Antibody Fv variants against a bacterial phosphoribosyl-AMP cyclohydrolase

The surface this Fv covered on phosphoribosyl-AMP cyclohydrolase centered on a helix rich in charged side chains, flanked by the N-terminal region and an aromatic patch on neighboring strands. All structures and binding effects here were computed, and none was tested experimentally.

Target: MSFIDQLKFNADGLIPAIVQEQATGRVLMMAWMNRASLEKTVETGKTWFWSRSRQKFWMKGESSGHVQVIKDLAFDCDGDTLLIQVEQTGAACHEGYQSCFFRSVGAGGDEPKVTEPRLEDPDAIYGKKS

Starting Fv: VH: QVQLQESGPGLVKPSETLSLTCTVSGFSVGKYELHWVRQAPGKGLEWLGVIAVGANTQYNTPFTSRLTISVDTSKNQFSLKLSSVTAADTAVYYCARSDYLSFDHWGQGTLVTVSS VL: EIVLTQSPDFQSVTPKEKVTITCRASQSVYFFLHWYQQKPDQSPKLLIKHASKLESGIPSRFSGSGSGTDFTLTINSLEAEDAATYYCQQSFEYPWTFGQGTKLEIK

H: and L: mark the binder's heavy and light chains, and target residues have no prefix. Numbering is sequential along each chain. Each step was built on, and compared with, the current lead, the best design up to that point.

Step 1 was H:E33→D in CDR-H1, where the glutamate only grazed R35 and A36. The modelled interaction got stronger, and this variant became the current lead. Aspartate touched the same pair just as lightly, so the contacts did not explain the gain.

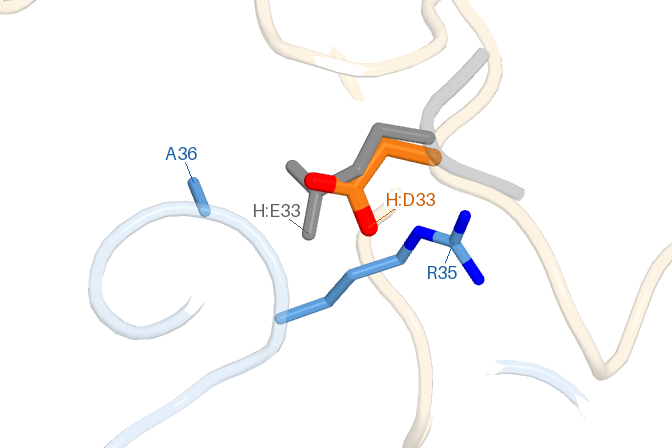
H:E33→D beside R35 and A36, with the old side chain gray, the new one orange and target residues blue. These views use one predicted model apiece and draw its polar contacts as dashes; only those that persist from model to model count as bonds in the text.

Step 2 combined H:L101→D + L:Y30→N. The CDR-H3 leucine had rested against A36, E39 and K40 on the helix, and the tyrosine had hydrogen-bonded to E62. The modelled interaction became far weaker, and the pair was dropped. No reliable pose emerged. Putting a carboxylate beside E39 may have been costly, though either replacement could have been responsible.

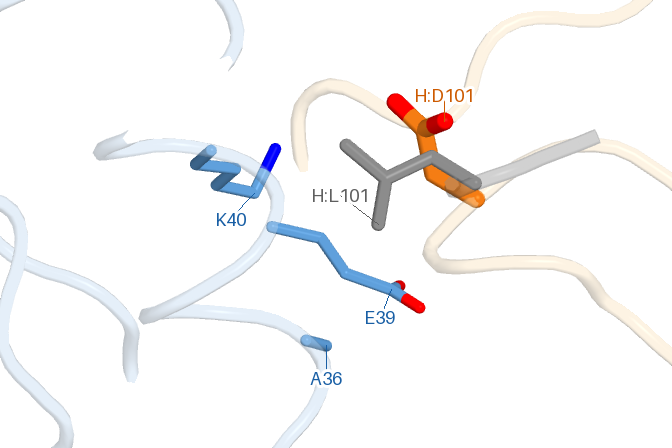
H:L101→D overlaid on the earlier pose, with A36, E39 and K40.

Step 3, H:Y100→V, replaced a ring lying against I4, E39, V42 and E43. The result was a much weaker modelled interaction, so tyrosine stayed. Valine kept only the backbone hydrogen bond to E39. Lost packing may have mattered in this background, or the beta-branched side chain may have suited the loop poorly.

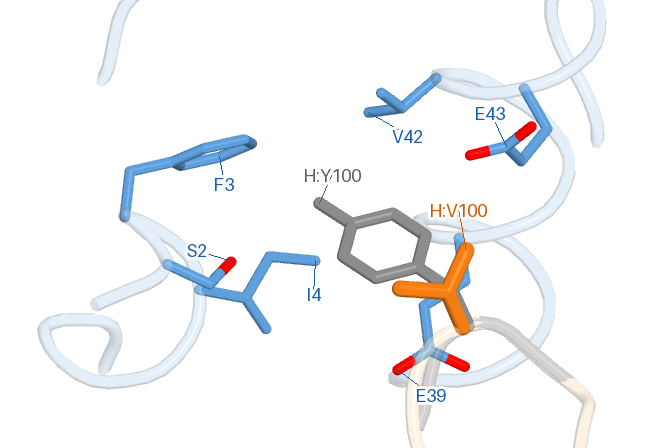
H:Y100→V with I4, E39, V42 and E43.

Step 4 made L:Y94→V in CDR-L3, where tyrosine leaned on W50 and F57. The modelled interaction weakened sharply, and the current lead stood. The variant could not be placed with confidence. Valine probably lacked the reach and broad face needed to cover those aromatic rings.

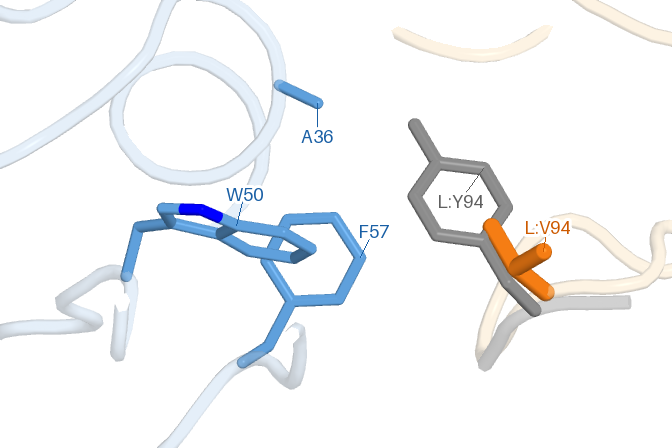
L:Y94→V with A36, W50 and F57.

Step 5 paired H:Y32→Q + L:F31→Q. The tyrosine had packed against D5 and R35 and hydrogen-bonded to D5, while the phenylalanine had covered E43 and T44. Together they strengthened the modelled interaction and were carried forward. H:Q32 hydrogen-bonded to both D5 and R35, whereas L:Q31 only brushed E43 and T44. Elsewhere, L:Y30 gained packing against W48 and E62, and H:Y100 lost its packing against E43. Polar amides plausibly suited these charged surroundings, but neither could be credited alone.

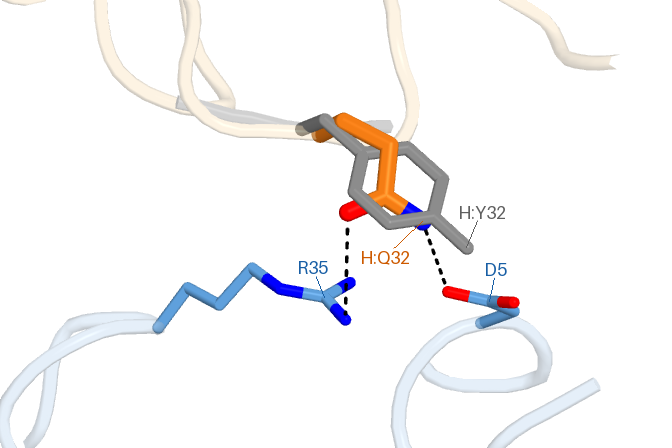
H:Y32→Q with D5 and R35.

Step 6 was H:Y100→S, removing a ring that now lay against E39 and V42. The modelled interaction was essentially unchanged, and the current lead kept tyrosine. Serine preserved the backbone hydrogen bond to E39, and the backbone of H:L101 also bonded to that glutamate, perhaps offsetting the lost packing. The ring thus appeared dispensable here, although valine had been tried in a different background.

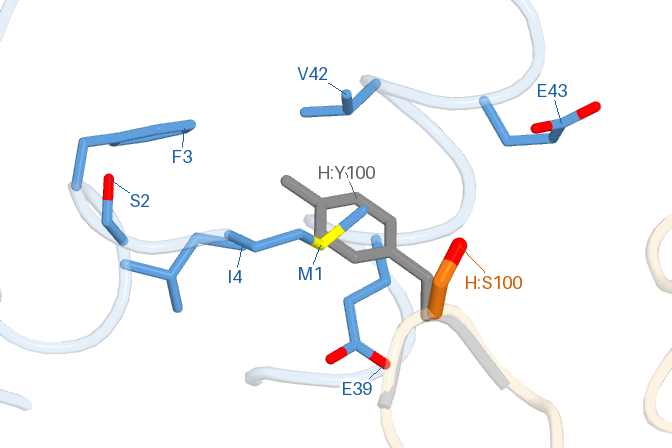
H:Y100→S with E39, V42, E43 and the target's N-terminus.

Step 7 introduced H:K31→H + H:D33→A + H:Q58→Y + L:Y94→R. Beforehand, H:K31 hydrogen-bonded to the D5 backbone and, through its own backbone, to R35, which H:D33 also touched. H:Q58 met W50 and Q55, and L:Y94 covered W50 and F57. The modelled interaction came out far weaker, and the set was discarded. The Fv adopted a different pose, with L:R94 salt-bridged to E43, H:H31 and H:A33 making only glancing contact, and H:Y58 lacking a steady partner. Disturbing both flanks at once probably undid the original fit.

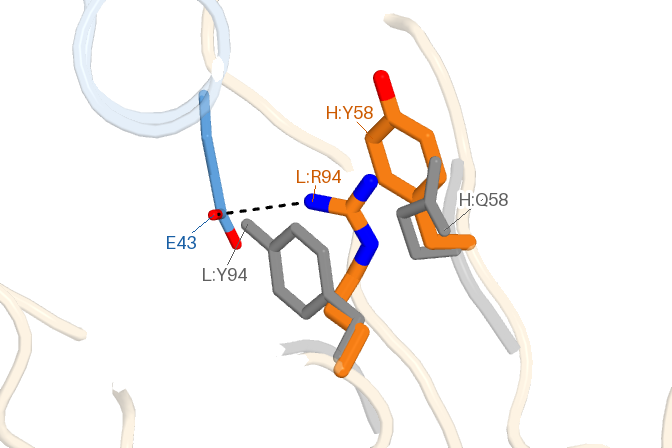
L:Y94→R + H:Q58→Y with E43, the old binder overlaid on the new pose.

Step 8 tried H:Q32→D + L:K53→E. The glutamine had hydrogen-bonded to D5 and R35, and the lysine had formed a salt bridge with E43. This weakened the modelled interaction, and neither was kept. H:D32 gained a salt bridge to R35 but sat near D5, while L:E53 faced E43. Repulsion between acids likely outweighed the new ion pair.

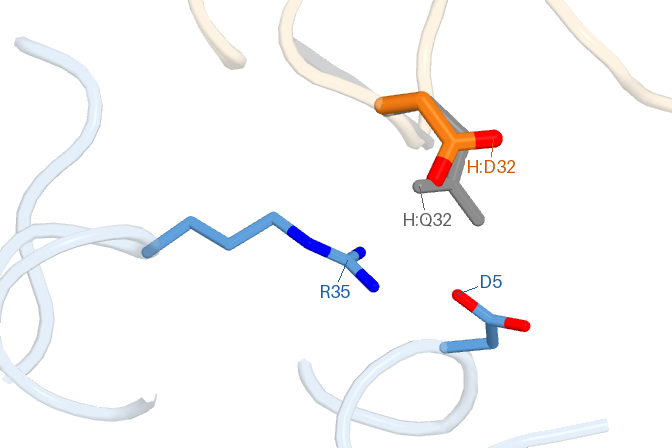
H:Q32→D with D5 and R35.

Step 9 comprised H:Y100→F + L:Y30→N + L:F32→Q + L:E93→V. H:Y100 had contacted E39 and V42, L:Y30 had met W48 and E62, L:F32 had nestled against K40, T44 and W48, and L:E93 had skimmed F57. A far weaker modelled interaction left the current lead in place. H:F100 packed against I4, E39, V42 and E43, but the new light-chain residues hardly reached the target. Losing the CDR-L1 rings around W48 seemed the likeliest cause.

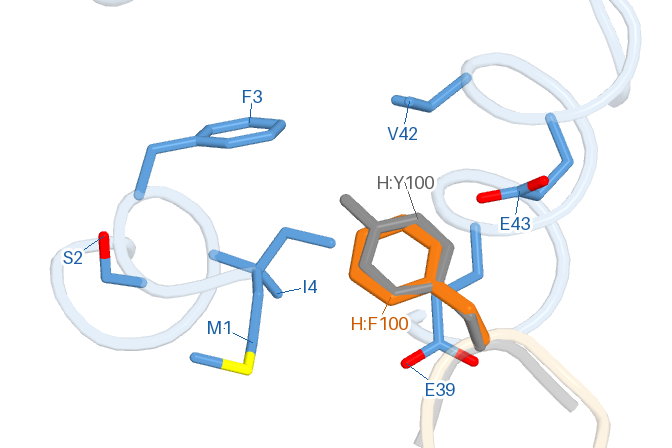
H:Y100→F with I4, E39, V42 and E43.

Step 10 joined H:G54→D + H:L101→I. The glycine had lightly touched N10, A11 and G13, and the leucine had sat against A36, E39 and K40. The modelled interaction got much weaker, and both were set aside. With no dependable pose, the contacts offered no explanation. Crowding at the former glycine and altered branching against the helix were both possible.

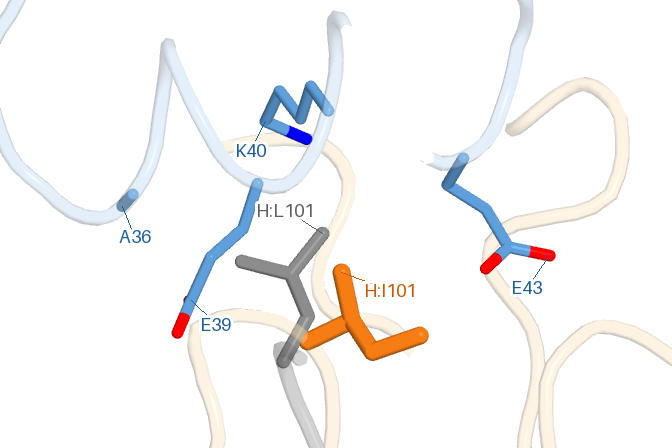
H:L101→I overlaid on the earlier pose, with A36, E39, K40 and E43.

Step 11, H:K31→R, changed the lysine that bonded to the D5 backbone and to R35. The modelled interaction held about level, so lysine remained. Arginine reproduced those hydrogen bonds, suggesting that either long, basic side chain could serve.

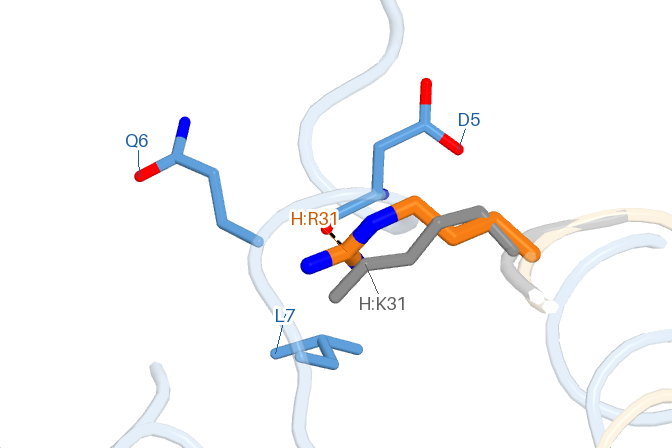
H:K31→R with D5, Q6 and L7.

Step 12 made H:G54→E + H:Q58→D + H:Y100→L + L:K53→E. The glycine had bordered the A11 loop, the glutamine had met W50 and Q55, the tyrosine had covered E39 and V42, and the lysine had paired with E43. The modelled interaction weakened greatly, and nothing was retained. H:E54 packed against A11 and H:L100 against E39, but H:D58 lost the Q55 bond, H:V53 left R35, and L:E53 confronted E43. Added negative charge near an acidic surface probably hurt, despite new hydrogen bonds from H:N56 and L:H50.

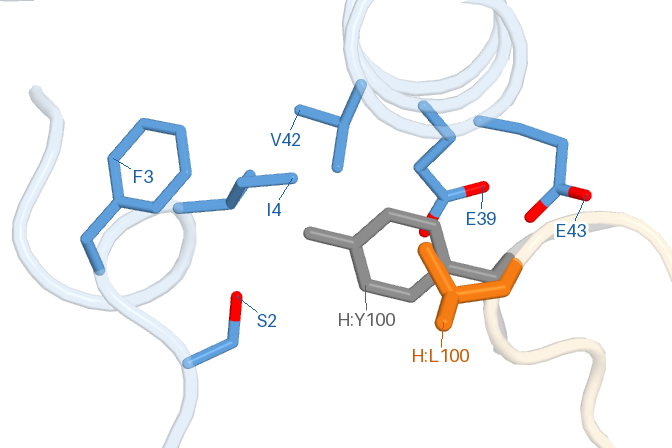
H:Y100→L with I4, E39, V42 and E43.

Step 13 tested H:V53→S + H:Q58→Y + H:Y100→K + H:L101→N. The valine had packed against F9 and R35, the glutamine against W50, and the CDR-H3 pair along the helix. The modelled interaction was much weaker, leaving the current lead unchanged. H:S53 kept only F9, H:Y58 touched Q55 without the former hydrogen bond, and H:K100 kept just the backbone bond to E39. H:N101 hydrogen-bonded to A36, E39 and K40, but L:F92 lost its backbone bond to K40. New polar bonds must repay the cost of shedding water, and these may not have made up for the lost nonpolar packing.

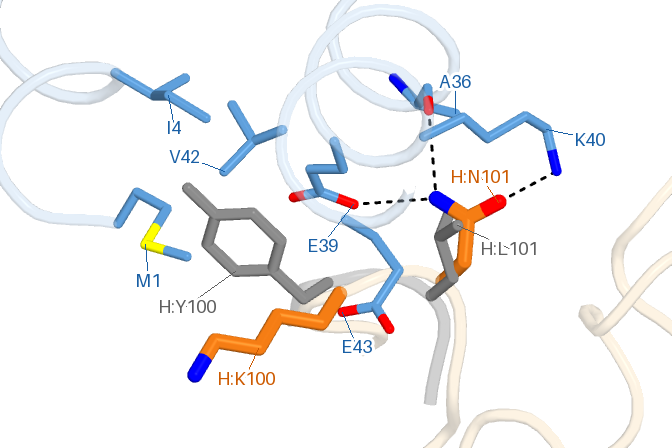
H:L101→N + H:Y100→K with A36, E39, K40, V42 and E43.

Step 14 brought H:Q32→Y + H:L34→N + H:N56→Q + H:Y100→S. H:Q32 had bonded to D5 and R35, H:L34 had no steady target contact, H:N56 had bonded to the D12 backbone, and H:Y100 had covered E39 and V42. The modelled interaction grew stronger, making this the current lead. H:Y32 regained its earlier contacts, H:Q56 rested against D12, and H:N34 stayed off the target. The backbones of H:S100 and H:L101 both bonded to E39, and L:Q31 settled against E43. Serine alone had been neutral, so the gain presumably involved the other replacements or their combination.

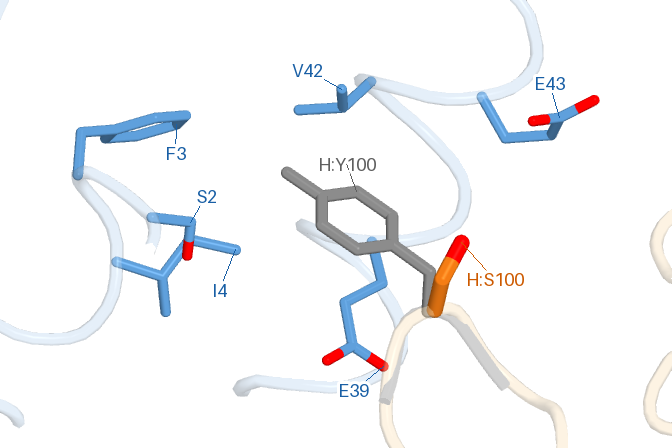
H:Y100→S with I4, E39, V42 and E43.

Step 15 was H:Q56→N + H:Q58→F + H:D99→E + L:Q31→N. The glutamines had contacted D12, Q55 and E43, respectively, and H:D99 had salt-bridged to R35 despite lying near E39. A weaker modelled interaction ruled the set out. The asparagines hydrogen-bonded to the D12 backbone and E43, and H:F58 traded the Q55 bond for packing against W50. H:E99 lost the salt bridge yet stayed near E39, a plausible source of the penalty.

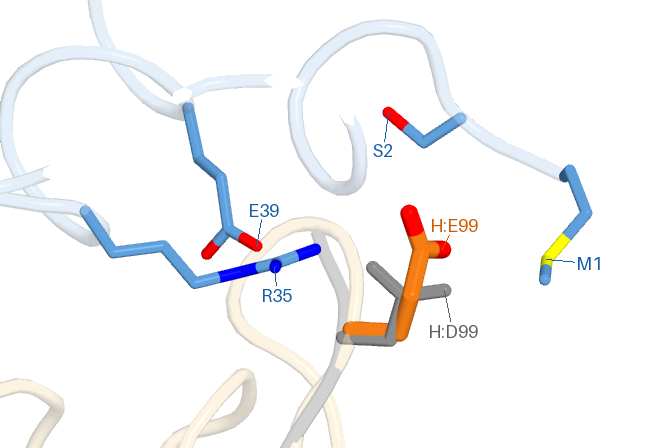
H:D99→E with M1, S2, R35 and E39.

Step 16 combined H:Y32→M + H:Q58→Y + L:Q31→R + L:E93→W. H:Y32 had engaged D5 and R35, H:Q58 had bonded to Q55, L:Q31 had lain against E43, and L:E93 had grazed F57. The modelled interaction got weaker, and the current lead was kept. H:M32 retained only R35, H:Y58 moved to W50, and L:R31 found no steady partner. New packing between L:W93 and K56 apparently did not compensate.

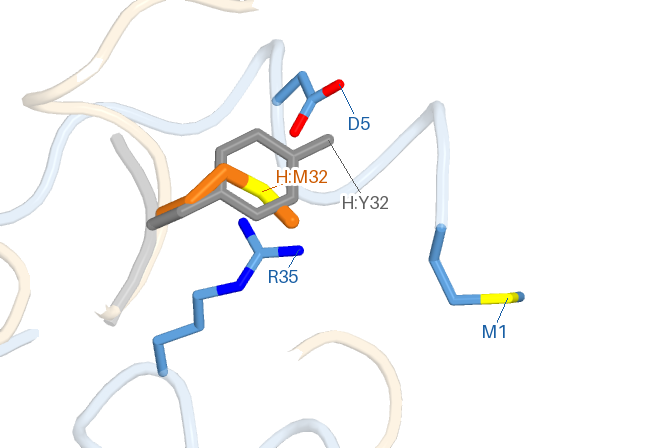
H:Y32→M with M1, D5 and R35.

The best design overall came from step 14, with a confidently predicted interface and a far stronger modelled interaction than the start. Its net replacements were H:E33→D + H:L34→N + H:N56→Q + H:Y100→S + L:F31→Q.

Final Fv: VH: QVQLQESGPGLVKPSETLSLTCTVSGFSVGKYDNHWVRQAPGKGLEWLGVIAVGAQTQYNTPFTSRLTISVDTSKNQFSLKLSSVTAADTAVYYCARSDSLSFDHWGQGTLVTVSS VL: EIVLTQSPDFQSVTPKEKVTITCRASQSVYQFLHWYQQKPDQSPKLLIKHASKLESGIPSRFSGSGSGTDFTLTINSLEAEDAATYYCQQSFEYPWTFGQGTKLEIK

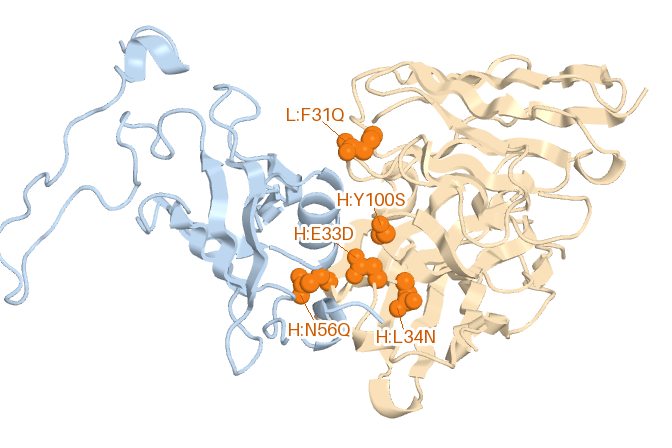
The whole final complex, with the target pale blue, the binder pale orange and side chains that differ from the start as orange spheres.

Along the target's helix, the predictions favored leucine at H:101, CDR-H3 backbone hydrogen bonds to E39, CDR-L3 backbone bonds to K40, and complementary charges, with H:D99 opposite R35 and L:K53 opposite E43. Over W48, W50 and F57, they favored aromatic rings at L:30, L:32 and L:94, with H:Q58 bonding to nearby Q55. In CDR-H1, they preferred aspartate to glutamate at H:33 and accepted lysine or arginine at H:31 and tyrosine or glutamine at H:32. H:100 accommodated tyrosine or serine.

The predictions disfavored valine at H:100 or L:94. Less certainly, since these replacements came in groups, they also disfavored new acids beside D5, E39 or E43 and small polar residues in place of the central leucine or the rings around W48.